# Swapping side chains on a nanobody against a PI3K Ras-binding domain

This site mixes greasy and aromatic side chains with charged ones across a helix, a strand and nearby loops, so a binder must cover nonpolar surface without leaving buried charges unpaired. The target is the PI3K-RBD domain of human phosphatidylinositol 4-phosphate 3-kinase C2 domain-containing subunit beta, and the binder is a 119-residue nanobody.

Target sequence: EVNLKVTVLCDRLQEALTFTCNCSSTVDLLIYQTLCYTHDDLRNVDVGDFVLKPCGLEEFLQNKHALGSHEYIQYCRKFDIDIRLQLME

Starting nanobody: EVQLVESGGGLVQPGGSLRLSCAASGFTFSDSYMSWVRQAPGKGLEWVATIQPDPDIKDYVDSVKGRFTISRDNAKKSLYLQMNSLRAEDTAVYYCAKLDFSDDYKFYRGQGTLVTVSS

A model of the two together, with the target as the first chain:
């Protein structure tokens, strides 16, 4: 159970992005991967200016923490619920 | 100075395979997060895959999962992308990228290598 299927929603894009991520990957890595799609030149972009928010909750994932360490992610895996995150600045 | 040099691109038929290589220098390769990103003609950048310093930890965009394999050889300071079951939609310039997640999230990439999938 090391892989997570994660959907990220971006206001700048009209479509959702779906990733297969290791549960030990940090949130900032997922933000980086998402920003590849939303920005033409990542050399001028600070990943630290962005956060990921579980859809429907009033909480944010911690950028330096592993995806799998978050209660939202653990809950989704336990109950076979799609992991859906909103990219926010 | 960080240098990343991609190679292995070319013309291939749909369903075919290619192996991309990236020679890295100017940094401690074995400690780095490495990625492949690509850009199709006339389109924006897309992230493809990332491999961590622990080479067993790999992340992929969903559209390539099961077809592409990212790997690294720390002794040779080299990053690889094995691409199988290639499709026309995989046509792009592929870039080797280095990610610095320590303090300032610096992004580095090479010049790219062109992969064309066409019958």
């Amino acid at each position: 159970e090391v892989n997570l299927k994660v959907t990220v929603l971006c206001d700048r894009l009209q479509e959702a992005l779906t990733f297969t991520c290791n549960c030990s990957s940090t949130v900032d890595l997922l933000i980086y991967q998402t920003l590849c799609y939303t920005h033409d030149d990542l050399r001028n972009v600070d990943v630290g200016d962005f956060v990921l928010k579980p859809c429907g909750l009033e909480e944010f994932l911690q950028n330096k923490h592993a995806l799998g360490s978050h209660e939202y992610i653990q809950y989704c895996r336990k109950f076979d619920i799609d992991i859906r995150l909103q990219l926010m600045e | 100075e960080v240098q990343l040099v991609e190679s292995g691109g070319g013309l291939v038929q749909p369903g075919g395979s290619l192996r991309l290589s990236c020679a890295a220098s100017g940094f401690t390769f074995s400690d780095s997060y490495m990625s492949w990103v690509r850009q199709a003609p006339g389109k924006g950048l897309e992230w493809v895959a990332t491999i961590q310093p622990d080479p067993d930890i790999k992340d992929y965009v969903d559209s390539v999962k099961g077809r592409f394999t990212i790997s690294r050889d720390n002794a040779k300071k080299s990053l690889y992308l094995q691409m199988n079951s290639l499709r026309a939609e995989d046509t792009a310039v592929y870039y080797c990228a280095k990610l610095d997640f320590s303090d300032d999230y610096k992004f580095y990439r090479g010049q790219g290598t062109l992969v064309t999938v066409s019958s």

Every structure here, and every gain, loss or tie, is computed rather than measured. Numbering runs sequentially along each chain and follows no antibody scheme. Each candidate is built on and compared with the incumbent, the best design so far.

## Candidate 1: S32D and F107H

If the binder takes on S32D and F107H, its predicted engagement with the target will likely be preserved. In CDR3, histidine keeps the phenylalanine's packing against target Y32 and L42 but gives up target R43, so a smaller ring seems tolerable in this setting. Binder position 32, in CDR1, makes no lasting contact either way. The starting design remains the incumbent.

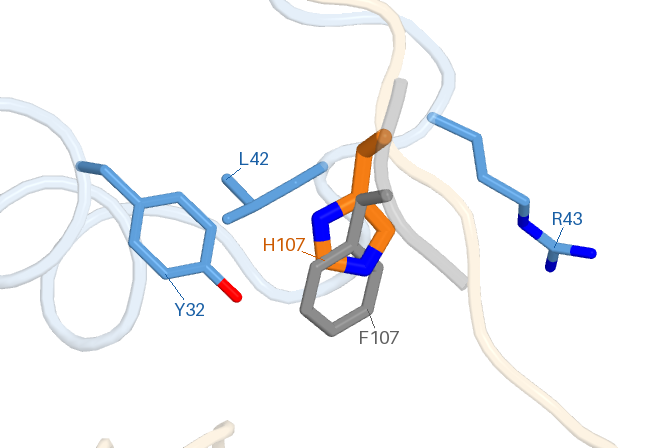
F107H beside target Y32, L42 and R43, with the old side chain gray, the new one orange and target residues blue. Throughout, dashed lines are the polar contacts of just the one model drawn; the text goes by what most predictions agree on, which may be fewer bonds.

## Candidate 2: D59N and L99Y

For the binder carrying D59N and L99Y, predicted association is disfavored relative to the incumbent. In CDR2, N59 keeps the aspartate's contacts with target C21, N22 and S25 and adds a hydrogen bond to target Q33, while binder T50 loses its own. In CDR3, Y99 still meets target Y32 and also reaches target V47, bonding to its backbone. These contacts do not explain the loss, and neither swap is kept.

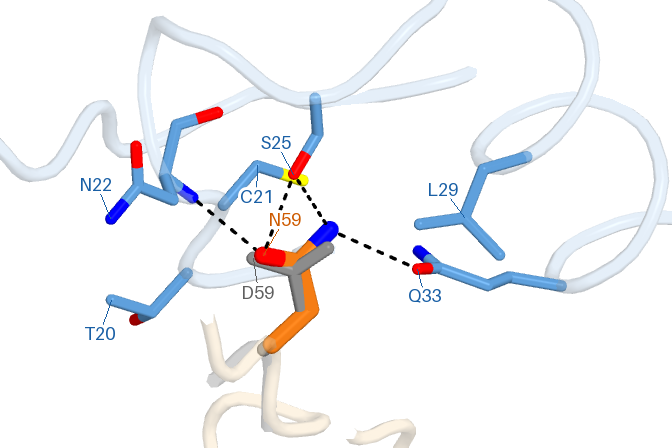
D59N among target C21, N22, S25 and Q33.

## Candidate 3: D104T and F107W

Here's my read on D104T with F107W: probably a gain in predicted affinity. W107 rests against target Y32 and L42 without the phenylalanine's contact to target R43, and binder R109 no longer sits near that like charge. Position 104 in CDR3 has no stable contact before or after. A broader ring or eased repulsion could help, though neither swap is tested alone. Both carry forward.

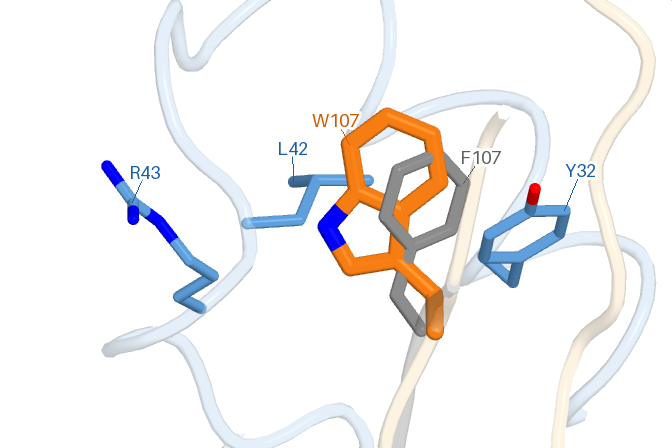
F107W with target Y32, L42 and R43.

## Candidate 4: Y105R and K106F

Under the Y105R and K106F variant, interaction with the target is predicted to be strongly favored. Binder Y105 hydrogen-bonds to target D28 and K64 and lies against D28 and V47, whereas its arginine replacement only grazes target R43. Next door in CDR3, position 106 goes from an unengaged lysine to a phenylalanine nestled among target Y32, L42, V45, D46 and V47.

Binder S35 and W47 also gain contacts with target Y32, while binder Y60 loses its backbone bond to target T20. Covering the largely nonpolar patch plausibly outweighs the lost hydrogen bonds, but the credit belongs to the pair. This candidate becomes the incumbent.

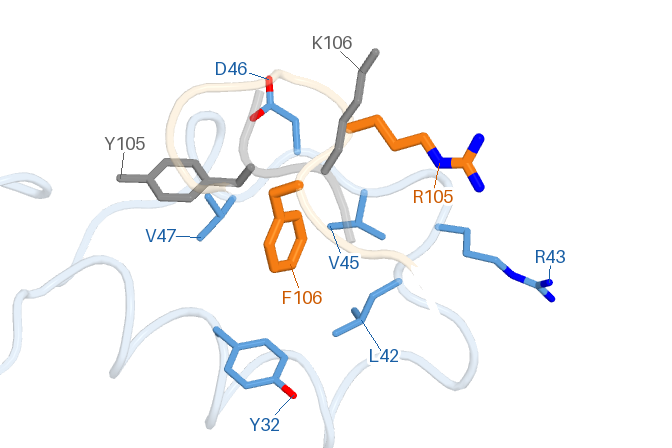
Y105R and K106F near target Y32, L42, R43 and V47, with the old binder laid onto the new pose.

## Candidate 5: F101L and W107M

If the binder takes on F101L and W107M, its modelled engagement will likely be severely impaired. F101 in CDR3 spans target D28, L29, Y32 and V47, with a backbone hydrogen bond to target K64. Leucine retains only L29 and Y32. M107 leaves the tryptophan's site on target Y32, L42 and R43 for target C36 and D41. Flexible chains may cover this surface less well than flat rings. The incumbent stays.

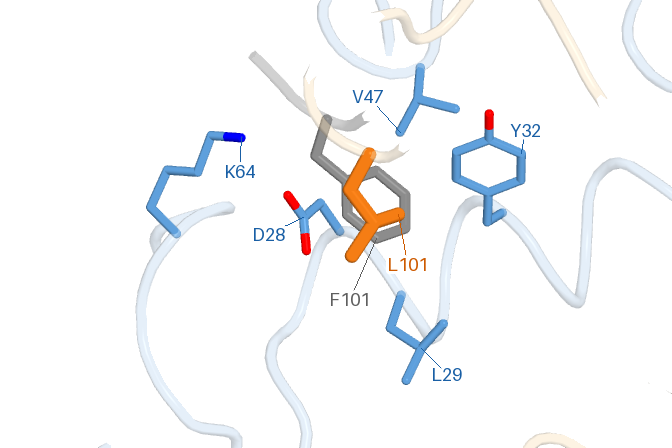
F101L with target D28, L29, Y32, V47 and K64.

## Candidate 6: F101Y and F106Y

For the binder carrying F101Y and F106Y, computed association falls far below the incumbent's. Y101 hydrogen-bonds to target T26 and D28 but leaves L29, Y32 and V47. Y106 loses the phenylalanine's whole patch and merely brushes target R43. Each swap adds only a hydroxyl, which suggests that at least one site lacks room or a partner for a buried polar group. Both are dropped.

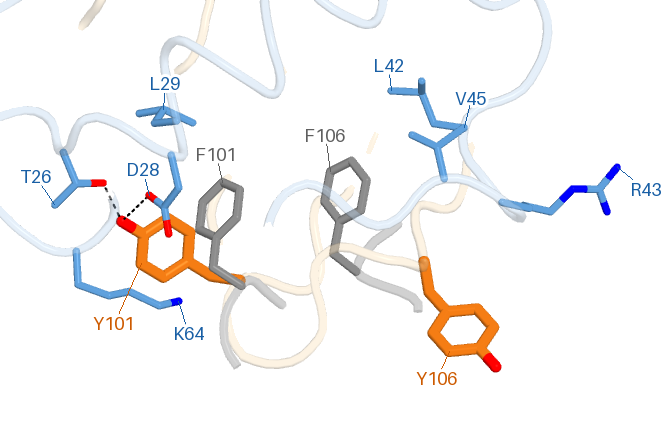
F101Y and F106Y near target T26, D28, L29, L42 and R43.

## Candidate 7: Y33P and A97M

My read on Y33P with A97M: probably a large loss in predicted affinity. Proline in CDR1 all but abandons the tyrosine's packing against target L29. At the base of CDR3, methionine presses on target Y32, which alanine hardly reaches, and binder S35 stops packing there. Proline may distort the backbone, or methionine may crowd its neighbors. The incumbent stands.

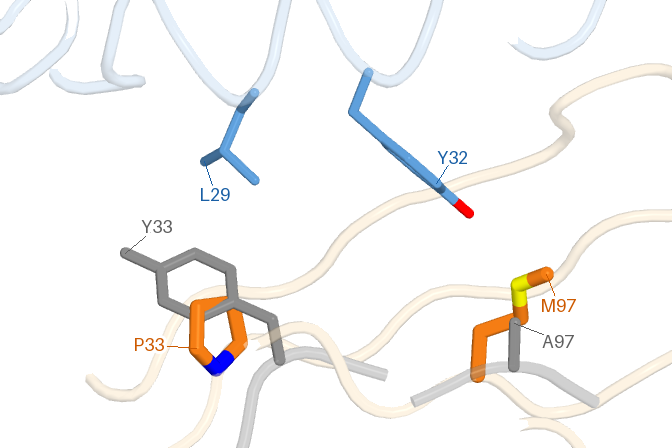
Y33P and A97M with target L29 and Y32.

## Candidate 8: L99G and F106I

Under the L99G and F106I variant, interaction is expected to be strongly disfavored. In the incumbent, both CDR3 side chains lean on target Y32. The candidate cannot be placed reliably on the target, so its contacts offer no explanation. Removing one side chain and the other's ring may leave the loop poorly supported. Neither swap is kept.

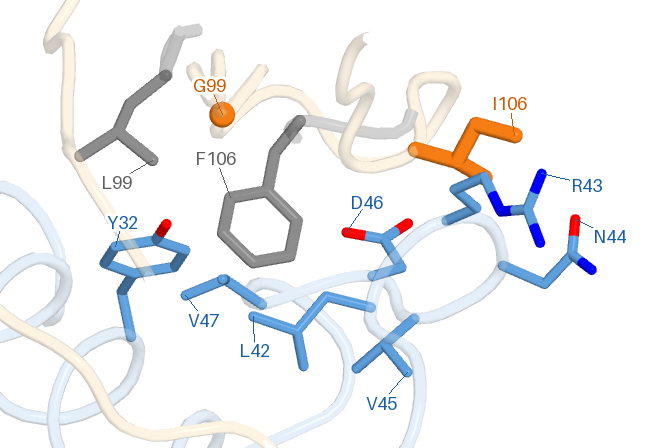
L99G and F106I with target Y32, L42, V45, D46 and V47.

## Candidate 9: F106I and W107E

If the binder takes on F106I and W107E, its predicted engagement will likely be much weaker. I106 holds most of the phenylalanine's patch but misses target L42. E107 still touches target Y32 and L42 and hydrogen-bonds to that tyrosine, but loses target R43 and forms no salt bridge. A carboxylate beside nonpolar surface may cost more in lost hydration than the bond repays. The incumbent is unchanged.

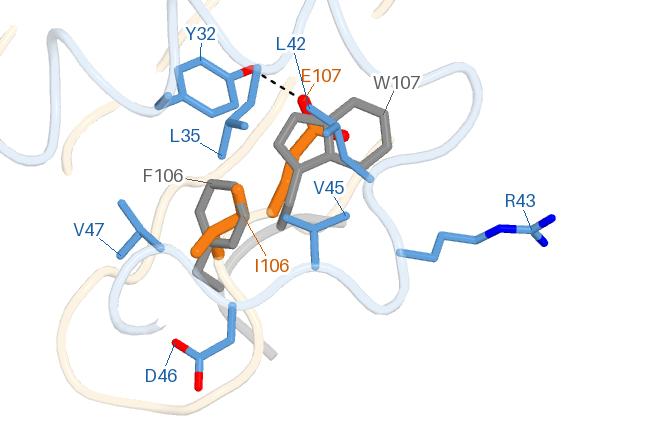
F106I and W107E among target Y32, L42, R43, V45 and V47.

## Candidate 10: F101K and T104K

For the binder carrying F101K and T104K, modelled association is heavily disfavored relative to the incumbent. The original residues touch target D28 and D46, respectively, so lysines might seem complementary. However, F101 also covers nonpolar surface, which probably suits a charge poorly. No trustworthy pose emerges to check that inference, and both swaps are discarded.

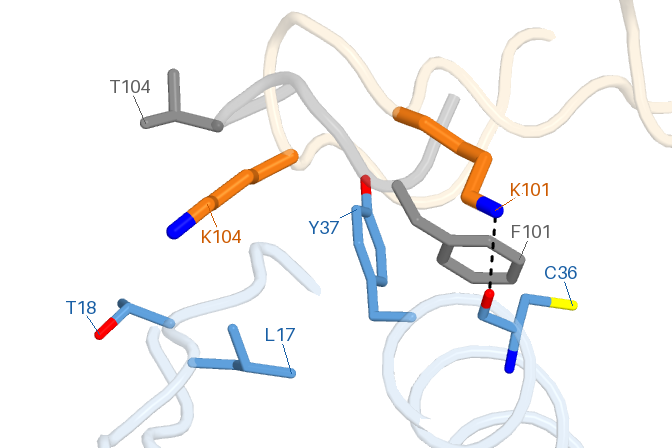
F101K and T104K with target L17, T18, C36 and Y37, the old binder laid onto the new pose.

## Candidate 11: S35M and F101I

Here's my read on S35M with F101I: probably a steep drop in computed affinity. In CDR1, M35 lies against target Y32 and Q33 but lacks the serine's hydrogen bond to that tyrosine. I101 keeps target D28 and K64 while losing L29, Y32 and V47. Either change could loosen the fit around the target helix. The incumbent holds.

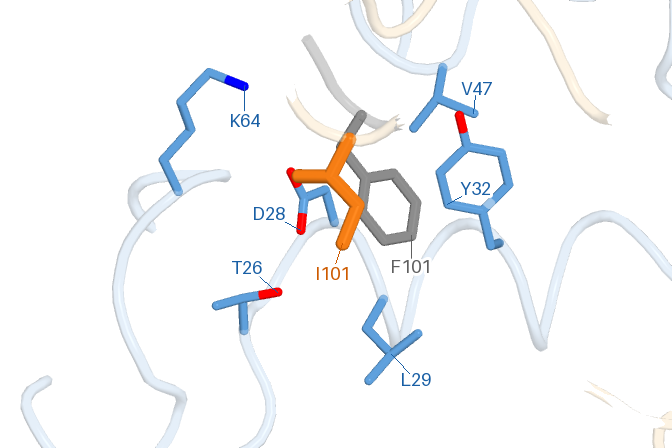
F101I beside target D28, L29, Y32, V47 and K64.

## Candidate 12: F101L and W107H

Under the F101L and W107H variant, predicted interaction is sharply disfavored. L101 retains target D28, L29 and K64 but falls short of Y32 and V47, and H107 finds no lasting partner. Both positions thus let go of target Y32, a plausible source of the loss. Neither swap carries forward.

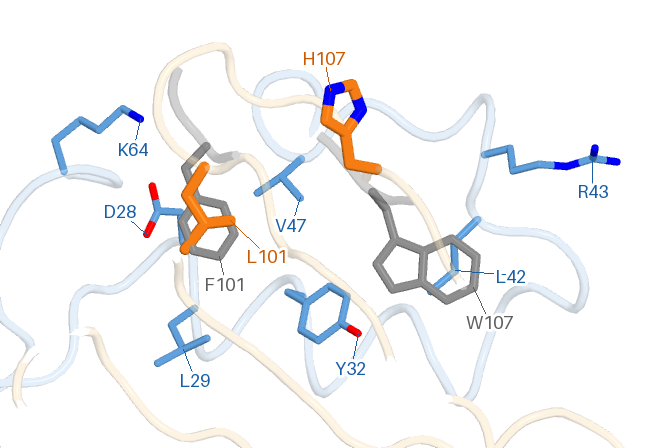
F101L and W107H with target D28, L29, Y32, L42 and R43.

## Candidate 13: T104D and W107H

If the binder takes on T104D and W107H, its engagement is expected to be greatly impaired. Threonine rests on target D46, whereas aspartate only skims V45 and D46, perhaps through charge repulsion. H107 keeps target Y32 and L42 and bonds to the tyrosine, but loses target R43. Binder S35 and W47 also lose their hold on target Y32. The incumbent remains.

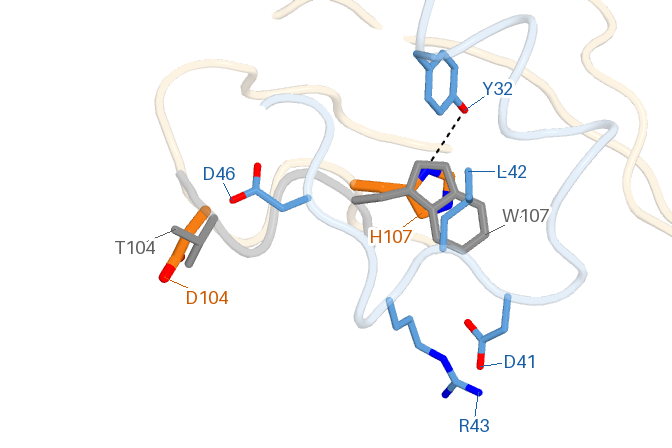
T104D and W107H near target Y32, L42, R43 and D46.

## Candidate 14: D56G and S102D

For the binder carrying D56G and S102D, predicted association is favored over the incumbent. In CDR3, S102 scarcely reaches target K64, while D102 forms a salt bridge with it. Position 56 in CDR2 makes no steady contact in either form. The charge pair is the visible explanation, although an indirect contribution from glycine cannot be excluded. Both swaps enter the new incumbent.

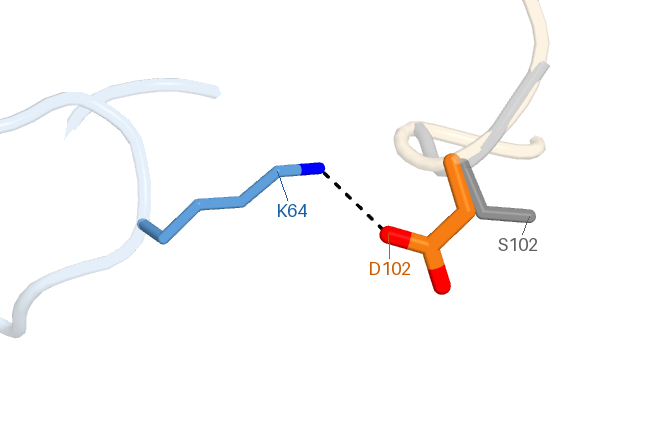
S102D with target K64.

## Candidate 15: F106K and W107H

My read on F106K with W107H: probably a large loss in modelled affinity. K106 vacates the phenylalanine's patch, and H107 touches target Y32 and V47 but loses L42 and R43. Binder R105 gains salt bridges to target D28 and D46, which apparently cannot replace the aromatic packing. The incumbent is retained.

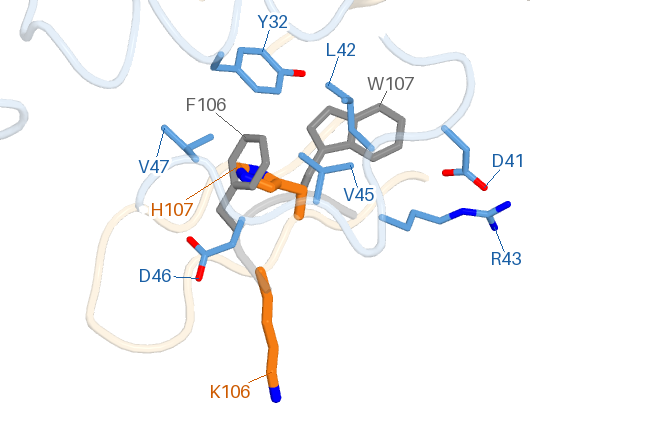
F106K and W107H among target Y32, L42, R43, D46 and V47.

## The final design

The best design overall is candidate 14, which carries D56G, S102D, D104T, Y105R, K106F and F107W. It is predicted to bind far better than the start, and its interface is modelled with confidence.

Final nanobody: EVQLVESGGGLVQPGGSLRLSCAASGFTFSDSYMSWVRQAPGKGLEWVATIQPDPGIKDYVDSVKGRFTISRDNAKKSLYLQMNSLRAEDTAVYYCAKLDFDDTRFWYRGQGTLVTVSS

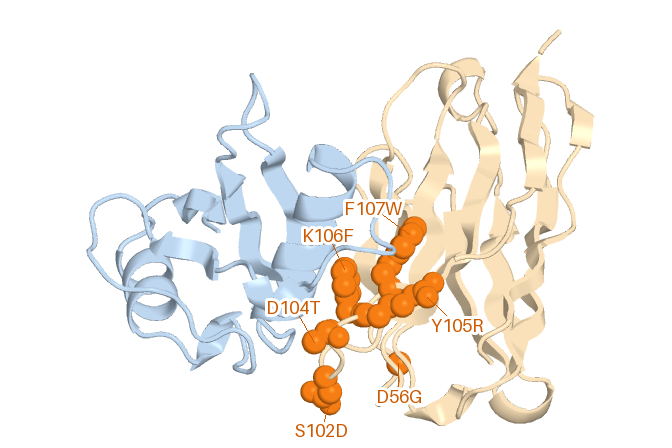
The whole final complex, with the target pale blue, the binder pale orange and side chains that differ from the start as orange spheres.

## What this target wants

The predictions favor aromatic CDR3 side chains gathered around target Y32. Binder F101 extends toward target L29 and V47, F106 covers target L42 and V45 through V47, and W107 reaches target L42 and R43. Once this trio is assembled, every candidate that alters it fares far worse, though paired swaps blur each residue's share.

Around that core, the favored design keeps leucine at 99 and a small hydrogen-bonding serine at 35 against target Y32, with binder Y33 on target L29. Framework L45, E46 and W47 cover the region of target C36 and Y37. Polar residues suit the edge, where binder D102 pairs with target K64 and neutral T104 meets target D46.

The predictions argue against trading the core rings for aliphatic or charged side chains, adding hydroxyls to both phenylalanines, or giving up nonpolar packing to gain hydrogen bonds and salt bridges.